Engineer: The target is phytoene synthase from Photobacterium: MTEFSQSTIVSQLSVAFLQGGHKVTAKHGKTFYFASLFMGKRHAERSYCLYQFCRYLDDLADNQGNSSSKLNQFRQRLIENKTERDTVFLTESFELPINPILDLIDGFLFDQNEPAIDSKRELLTYCYRVAGTVGIMMCHALEVDDRSAFKYAIDLGIAMQLTNIARDVFEDAQLGRRYVPSNWLHGMTPLEIEQAPSHHCDIFYARKKLLSLAEQYYSSGMSGLSYLPKQSRLSIYIAAKCYQAIGFQIEREPDFTVRATVSMAKKCSLTAKCMLHFILSNGTRRWHRPHDKGLHTNIVNVLGL

The starting minibinder is: DEPKAVVIVMGKVLEFAYRKNGGKLSDDAKLLLEMALDVAERHGLIDDEELRKHHNDGSRYRAFIRLYRRLRRE

Folding the sequences together gives this model.
């Protein structure tokens, strides 16, 4: 008799993710959710299951009483292969490698300890841990077979996280967090950032430095789109372009306290352009480039491929 | 609603590409058509059984464009 629990769990997770995804993962989920509307049912549901898993790990980190202890205990159970049925189901069904999950957990643990990044190396290490790893896991969710794709997926993840950091400088400061390297801000603390004039020159230029860096990773990541199955290739391209557009909006907004957003009308306009580029430039086949290993220099010690 | 907006955007692009290519779809546009049909079916905007009655790219294109034009008018 076929076990219905696997099919039922996937369907239940997909529904729960749709209902709750906006509320729980608003920082990372809104642009991806829009892009996921262009996926077929199978890959969309698998993507939502992955995001629900990442949300679960983040919830373990956010428990005020024993948050670090609960996430550390989960980390240890994962190493010992003693996790809950839903975790085993997800990791086996998606063939998720363990090391990206451990790295993601380490990123969430860092978030809980008054994060203050001092250098570009620390910045890129953090972006890999919380978003580059998700890029790898997304390759598995989208059923990418060629492991050569992973380095490009890492780069898209890093690019999107750099964009998020640039967007959220004020909001992060309100939470006592600084992800902008201290040597780009002359050592400003989160409190000093929160109390800074809204058009502070050093903050404005630090955001531009983040976005200039992000452009290198967007360019690399988008050059690997041909590794994706056709059913998800357009969706990921739309996601990348919509995220990149957040960066362009940030560059046009000198007030760092205004959170940049991209309107639905702009997302639709970008989508139409992505589709035309997809058709008229002979698809993504002409965009492929050999990977620039220089983009991974600052993360070689944490890559666990 | 967002699924209808998605199908409308895809319909606009496919119709433009069809006209630009002399009333035919390029191979890349045929790929996009099949993605658009999958998206429409996923969101319950087109019935998979009805869609399977259309066996060639031209008929499938016209089925999708009929849906797109109906949604645009709403």

Analyst: All structures and effects on binding here come from computation rather than experiment.

Engineer: What does V9T do in the binder's first helix?

Analyst: Predicted binding is stronger, so this becomes the best design so far. Threonine resembles valine in shape and meets the same target residues, Cys268, Thr271 and Ala272. Elsewhere, binder Asp28 gains a salt bridge to target Lys230, and binder Leu32 and Met35 add packing, while binder Arg42 loses a hydrogen bond to target Ser36. The benefit may therefore be indirect.

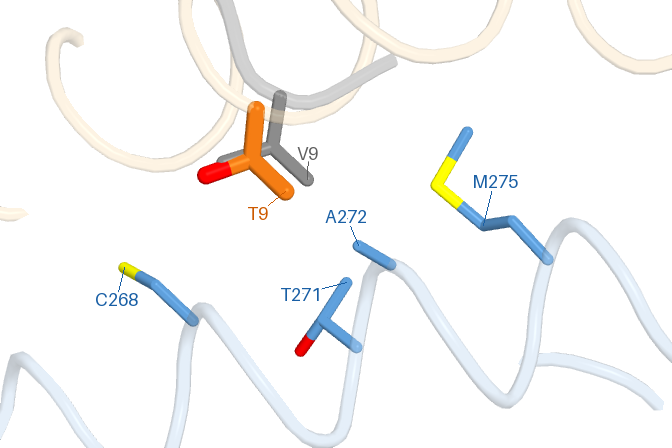
V9T beside target Cys268, Thr271 and Ala272, with the old side chain gray, the new one orange and target residues blue. The close-ups each come from a single predicted structure, whose polar contacts are dashed; the description keeps to bonds found in a majority of the models.

Engineer: What about F16L, further along that helix?

Analyst: Predicted binding is about the same, so phenylalanine stays. Its ring rests against target Leu276, which leucine only grazes, suggesting that this contact contributes little.

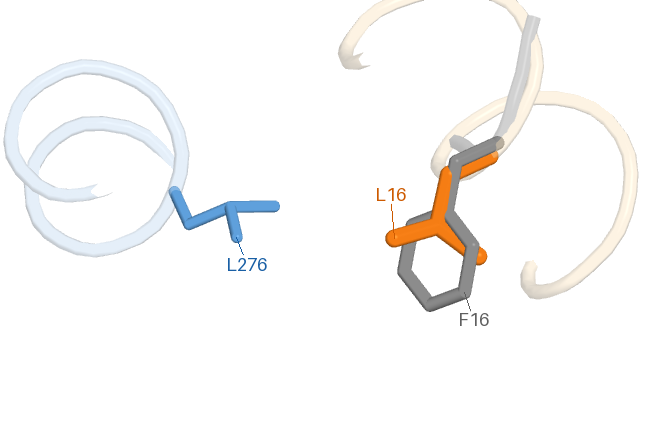
F16L beside target Leu276.

Engineer: And V6L, also in the first helix?

Analyst: The calculation has no real preference, and valine remains. Both hydrophobic side chains lie against target Phe34, Leu37 and Phe38, so the extra carbon reaches no new partner.

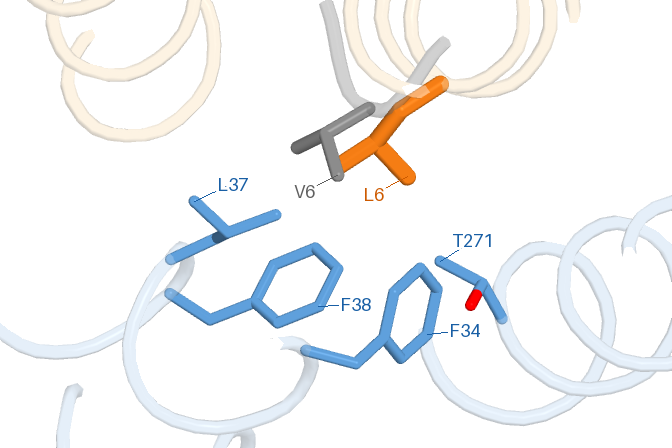
V6L with target Phe34, Leu37 and Phe38.

Engineer: How does L32W fare in the second helix?

Analyst: It is disfavored by the calculation and dropped. Tryptophan keeps leucine's contacts with target Met275, Phe278 and Ile279 and adds Leu234. However, binder Leu31 loses target Phe278, and binder Met35 loses target Leu234. The bulky ring may displace its own neighbors.

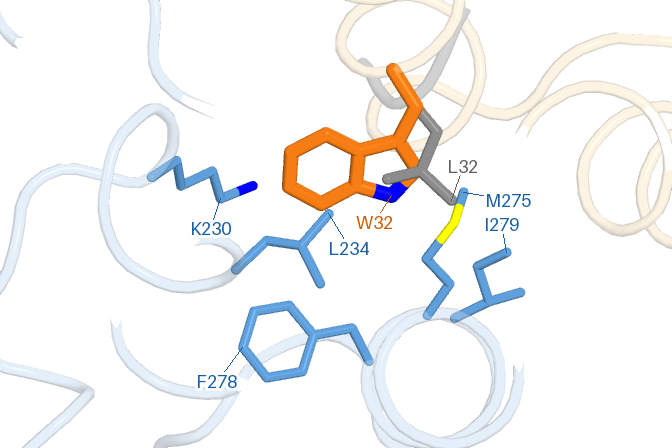
L32W among target Leu234, Met275, Phe278 and Ile279.

Engineer: What happens with R42L, later in that helix?

Analyst: Predicted binding is far weaker, so arginine stays. It hydrogen-bonds to the backbone of target Leu37 and Met39 and leans on target Lys41. A leucine side chain cannot make those bonds, which may explain the loss, but this candidate cannot be placed reliably enough to read its contacts.

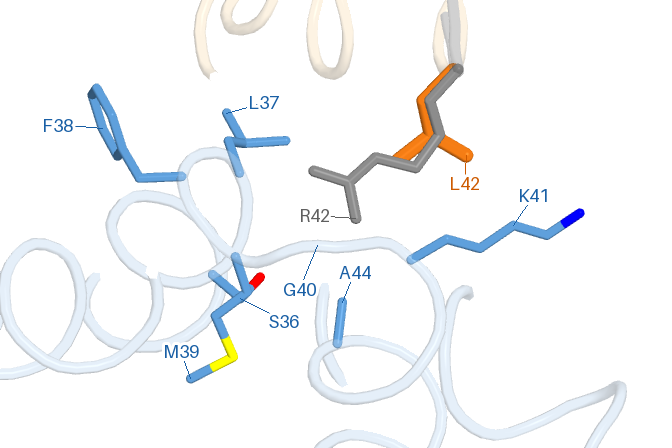
R42L near target Leu37, Met39 and Lys41.

Engineer: And M35Y, in the middle of the same helix?

Analyst: That substitution is expected to reduce affinity and is set aside. Both side chains touch target Gln231 and Leu234, but tyrosine gives up target Phe38 while hydrogen-bonding to the backbone of target Lys230. Binder Arg42 also trades its bond to target Leu37 for one to Tyr48. Flexible methionine may fit this space better than a rigid ring.

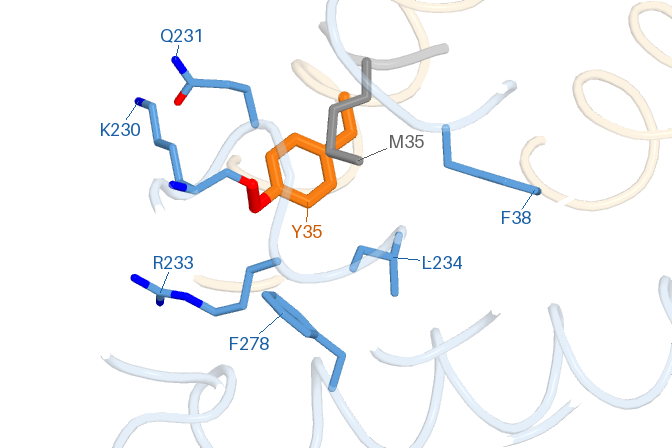
M35Y with target Phe38, Lys230, Gln231 and Leu234.

Engineer: Back in the first helix, what does V13A do?

Analyst: The calculation strongly disfavors it, so valine is retained. Valine spans target Ala272, Met275 and Leu276, whereas alanine reaches only Met275. The smaller side chain probably leaves a hydrophobic gap against this target helix.

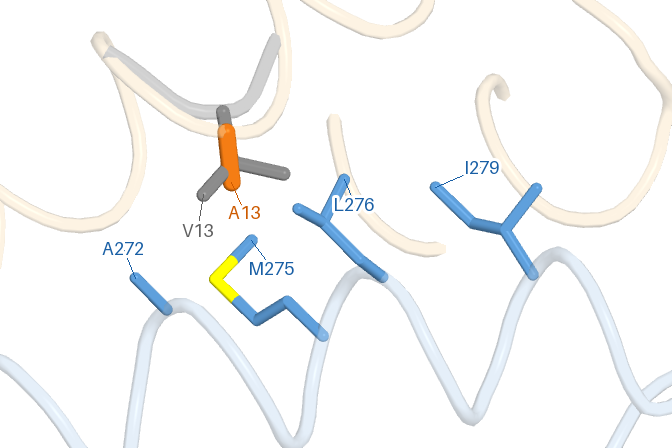
V13A facing target Ala272, Met275 and Leu276.

Engineer: How about V39L in the second helix?

Analyst: Expected affinity hardly moves, and the substitution is not kept. Valine only brushes target Leu37 and Phe38, while leucine settles against Leu37. Binder Arg42 and His43 lose their contacts with that same residue, perhaps cancelling any benefit.

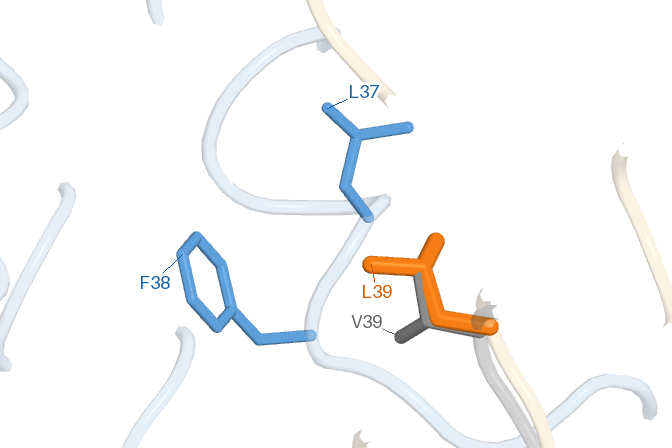
V39L beside target Leu37 and Phe38.

Engineer: What does F16H give?

Analyst: No clear change in predicted binding, so the best design so far stands. Like leucine, histidine scarcely reaches target Leu276, again suggesting that phenylalanine's packing there is dispensable.

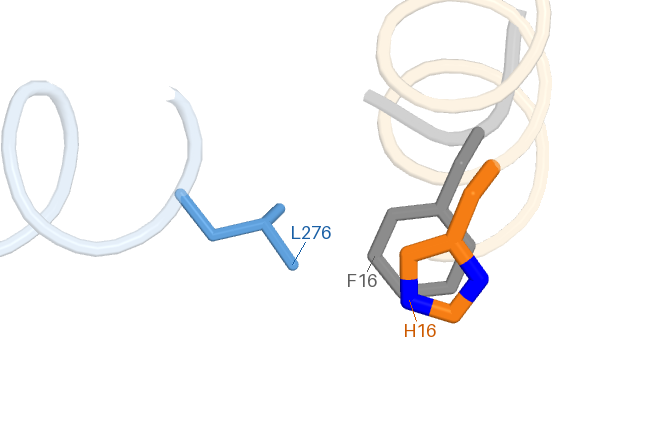
F16H beside target Leu276.

Engineer: And E2F, near the binder's amino terminus?

Analyst: Predicted binding is weaker, and glutamate stays. Phenylalanine keeps the contact with target Met264 and adds target Tyr33 and Phe34. The extra packing does not explain the decline.

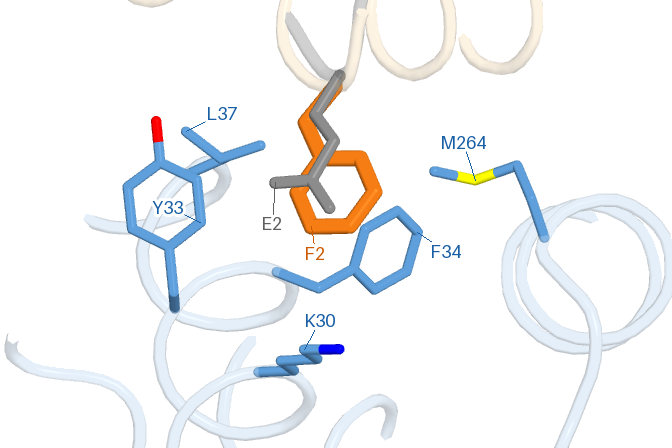
E2F with target Tyr33, Phe34 and Met264.

Engineer: What about F64L in the fourth helix?

Analyst: It is favored by the calculation and joins V9T in the best design so far. Neither side chain makes lasting contact with the target. Binder Asp28 gains packing against target Phe278, so a shift within the binder is possible, but the contacts offer no direct explanation.

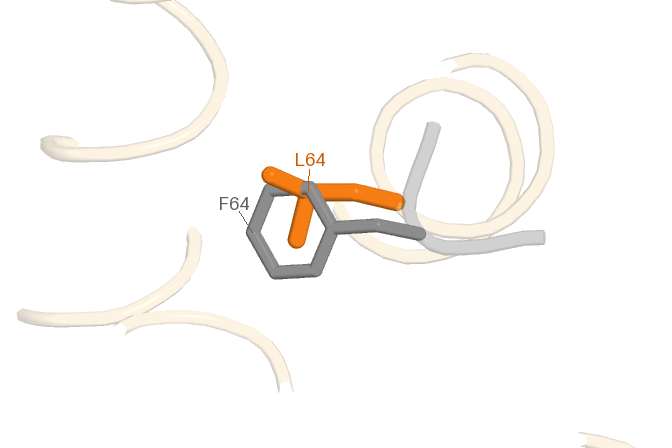
F64L, with no target residue near enough to draw.

Engineer: How does D28E in the second helix compare?

Analyst: It comes out about level in the calculation, so aspartate remains. Both touch target Phe278. The longer glutamate exchanges the salt bridge to target Lys230 and a hydrogen bond to the backbone of target Gly283 for packing against target Ile279 and Asn282, apparently an even trade.

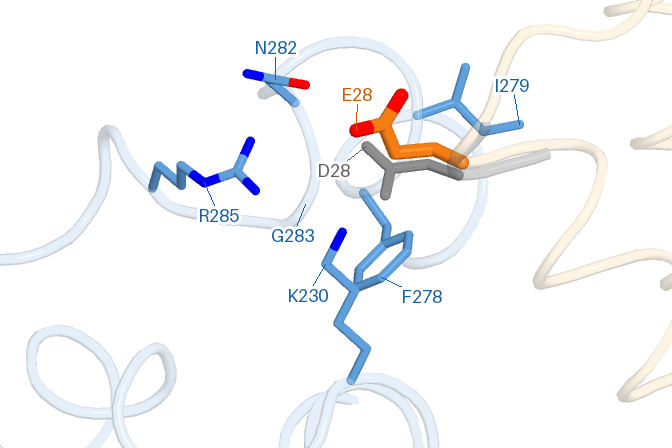
D28E among target Lys230, Phe278, Ile279, Asn282 and Gly283.

Engineer: What happens with T9P?

Analyst: It is expected to reduce affinity sharply, and threonine is kept. Proline still meets target Thr271 and Ala272, though binder Asp28 loses target Phe278. Proline lacks the backbone hydrogen used in helical bonding, so it probably disturbs the first helix.

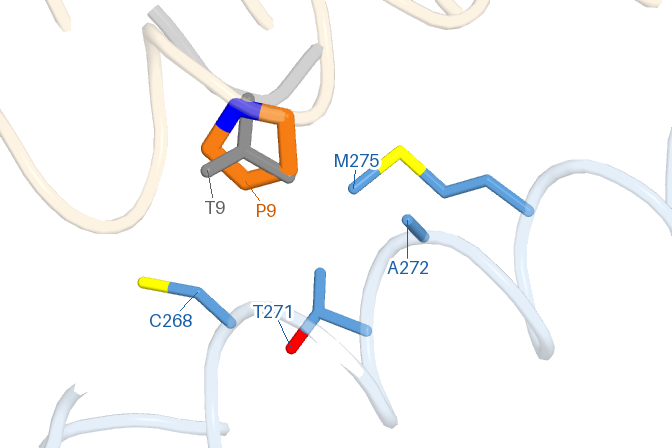
T9P facing target Thr271 and Ala272.

Engineer: And V39I?

Analyst: The calculation favors this candidate, making it the best design so far. Isoleucine turns valine's glancing contact with target Leu37 into real packing. Leucine reaches that residue too, but isoleucine does so without costing its neighbors contacts, perhaps because it retains valine's branching near the backbone.

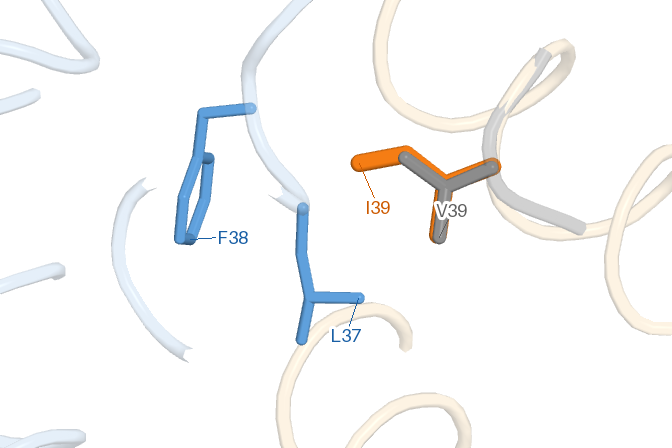
V39I beside target Leu37 and Phe38.

Engineer: What does the same exchange do as V6I?

Analyst: Predicted affinity is essentially unchanged, so valine stays. In the current design it touches target Phe34 and Phe38, and isoleucine adds Leu37. As with V6L, extra bulk seems to be tolerated without helping.

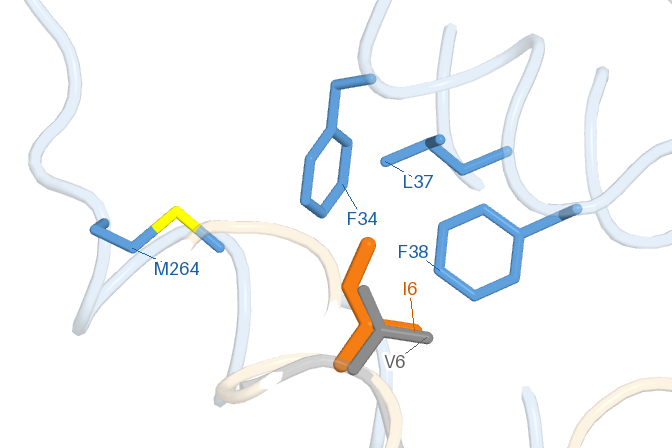
V6I with target Phe34, Leu37 and Phe38.

Engineer: How does L31F fare in the second helix?

Analyst: It is expected to enhance affinity and is carried forward. Phenylalanine preserves leucine's contacts with target Lys230 and Phe278 and extends to Gln231, while binder Arg42 regains packing against target Lys41. The broad ring may better cover the target's aromatic Phe278 and the carbon chains of its loop residues.

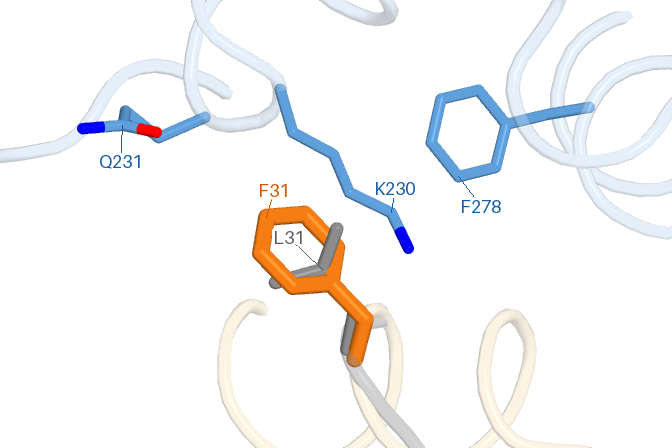
L31F against target Lys230, Gln231 and Phe278.

Engineer: And E2A?

Analyst: Modelled binding is much the same, so it is not adopted. Glutamate rests on target Met264, whereas alanine only skims target Phe34, Leu37 and Met264. Binder Arg42 also slips off target Lys41. The glutamate side chain appears to contribute little.

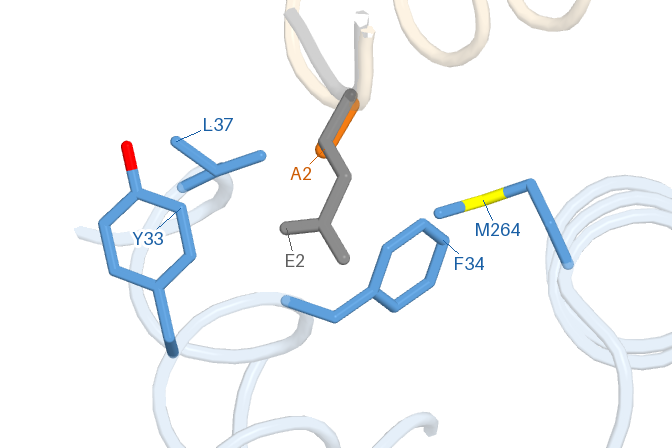
E2A near target Phe34, Leu37 and Met264.

Engineer: Which design is best overall?

Analyst: The one combining V9T, L31F, V39I and F64L, whose predicted binding is far stronger than the starting design's, with a confidently modelled interface. Its sequence is: DEPKAVVITMGKVLEFAYRKNGGKLSDDAKFLLEMALDIAERHGLIDDEELRKHHNDGSRYRALIRLYRRLRRE

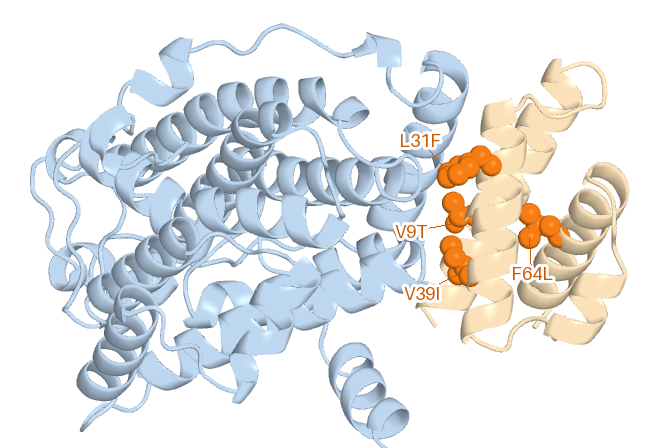
The final complex, with the target pale blue, the binder pale orange and the V9T, L31F, V39I and F64L side chains as orange spheres.

Engineer: What does this target want from a binder?

Analyst: The predictions favor two helices presenting a mostly hydrophobic face. On the binder's first helix, that means threonine at position 9 against target Cys268, Thr271 and Ala272, and valine's bulk at 13 against target Ala272, Met275 and Leu276. Valine, leucine or isoleucine serves at 6, sharing target Phe38 with binder Met10, which is untested.

On the second helix, they favor phenylalanine at 31 and leucine at 32 around target Phe278, flexible methionine at 35 against target Phe38, and isoleucine at 39 against target Leu37. Charged residues flank this patch: arginine at 42 bonds to the target backbone, and either acidic residue serves at 28. Away from the interface, leucine is preferred to phenylalanine at 64.

The calculation disfavors proline at binder position 9, alanine at 13 and leucine at 42 most strongly, followed by the aromatic replacements tried at 2, 32 and 35. Positions 2 and 16 tolerate smaller side chains. Added contact alone does not ensure stronger predicted binding, particularly when neighboring residues lose theirs.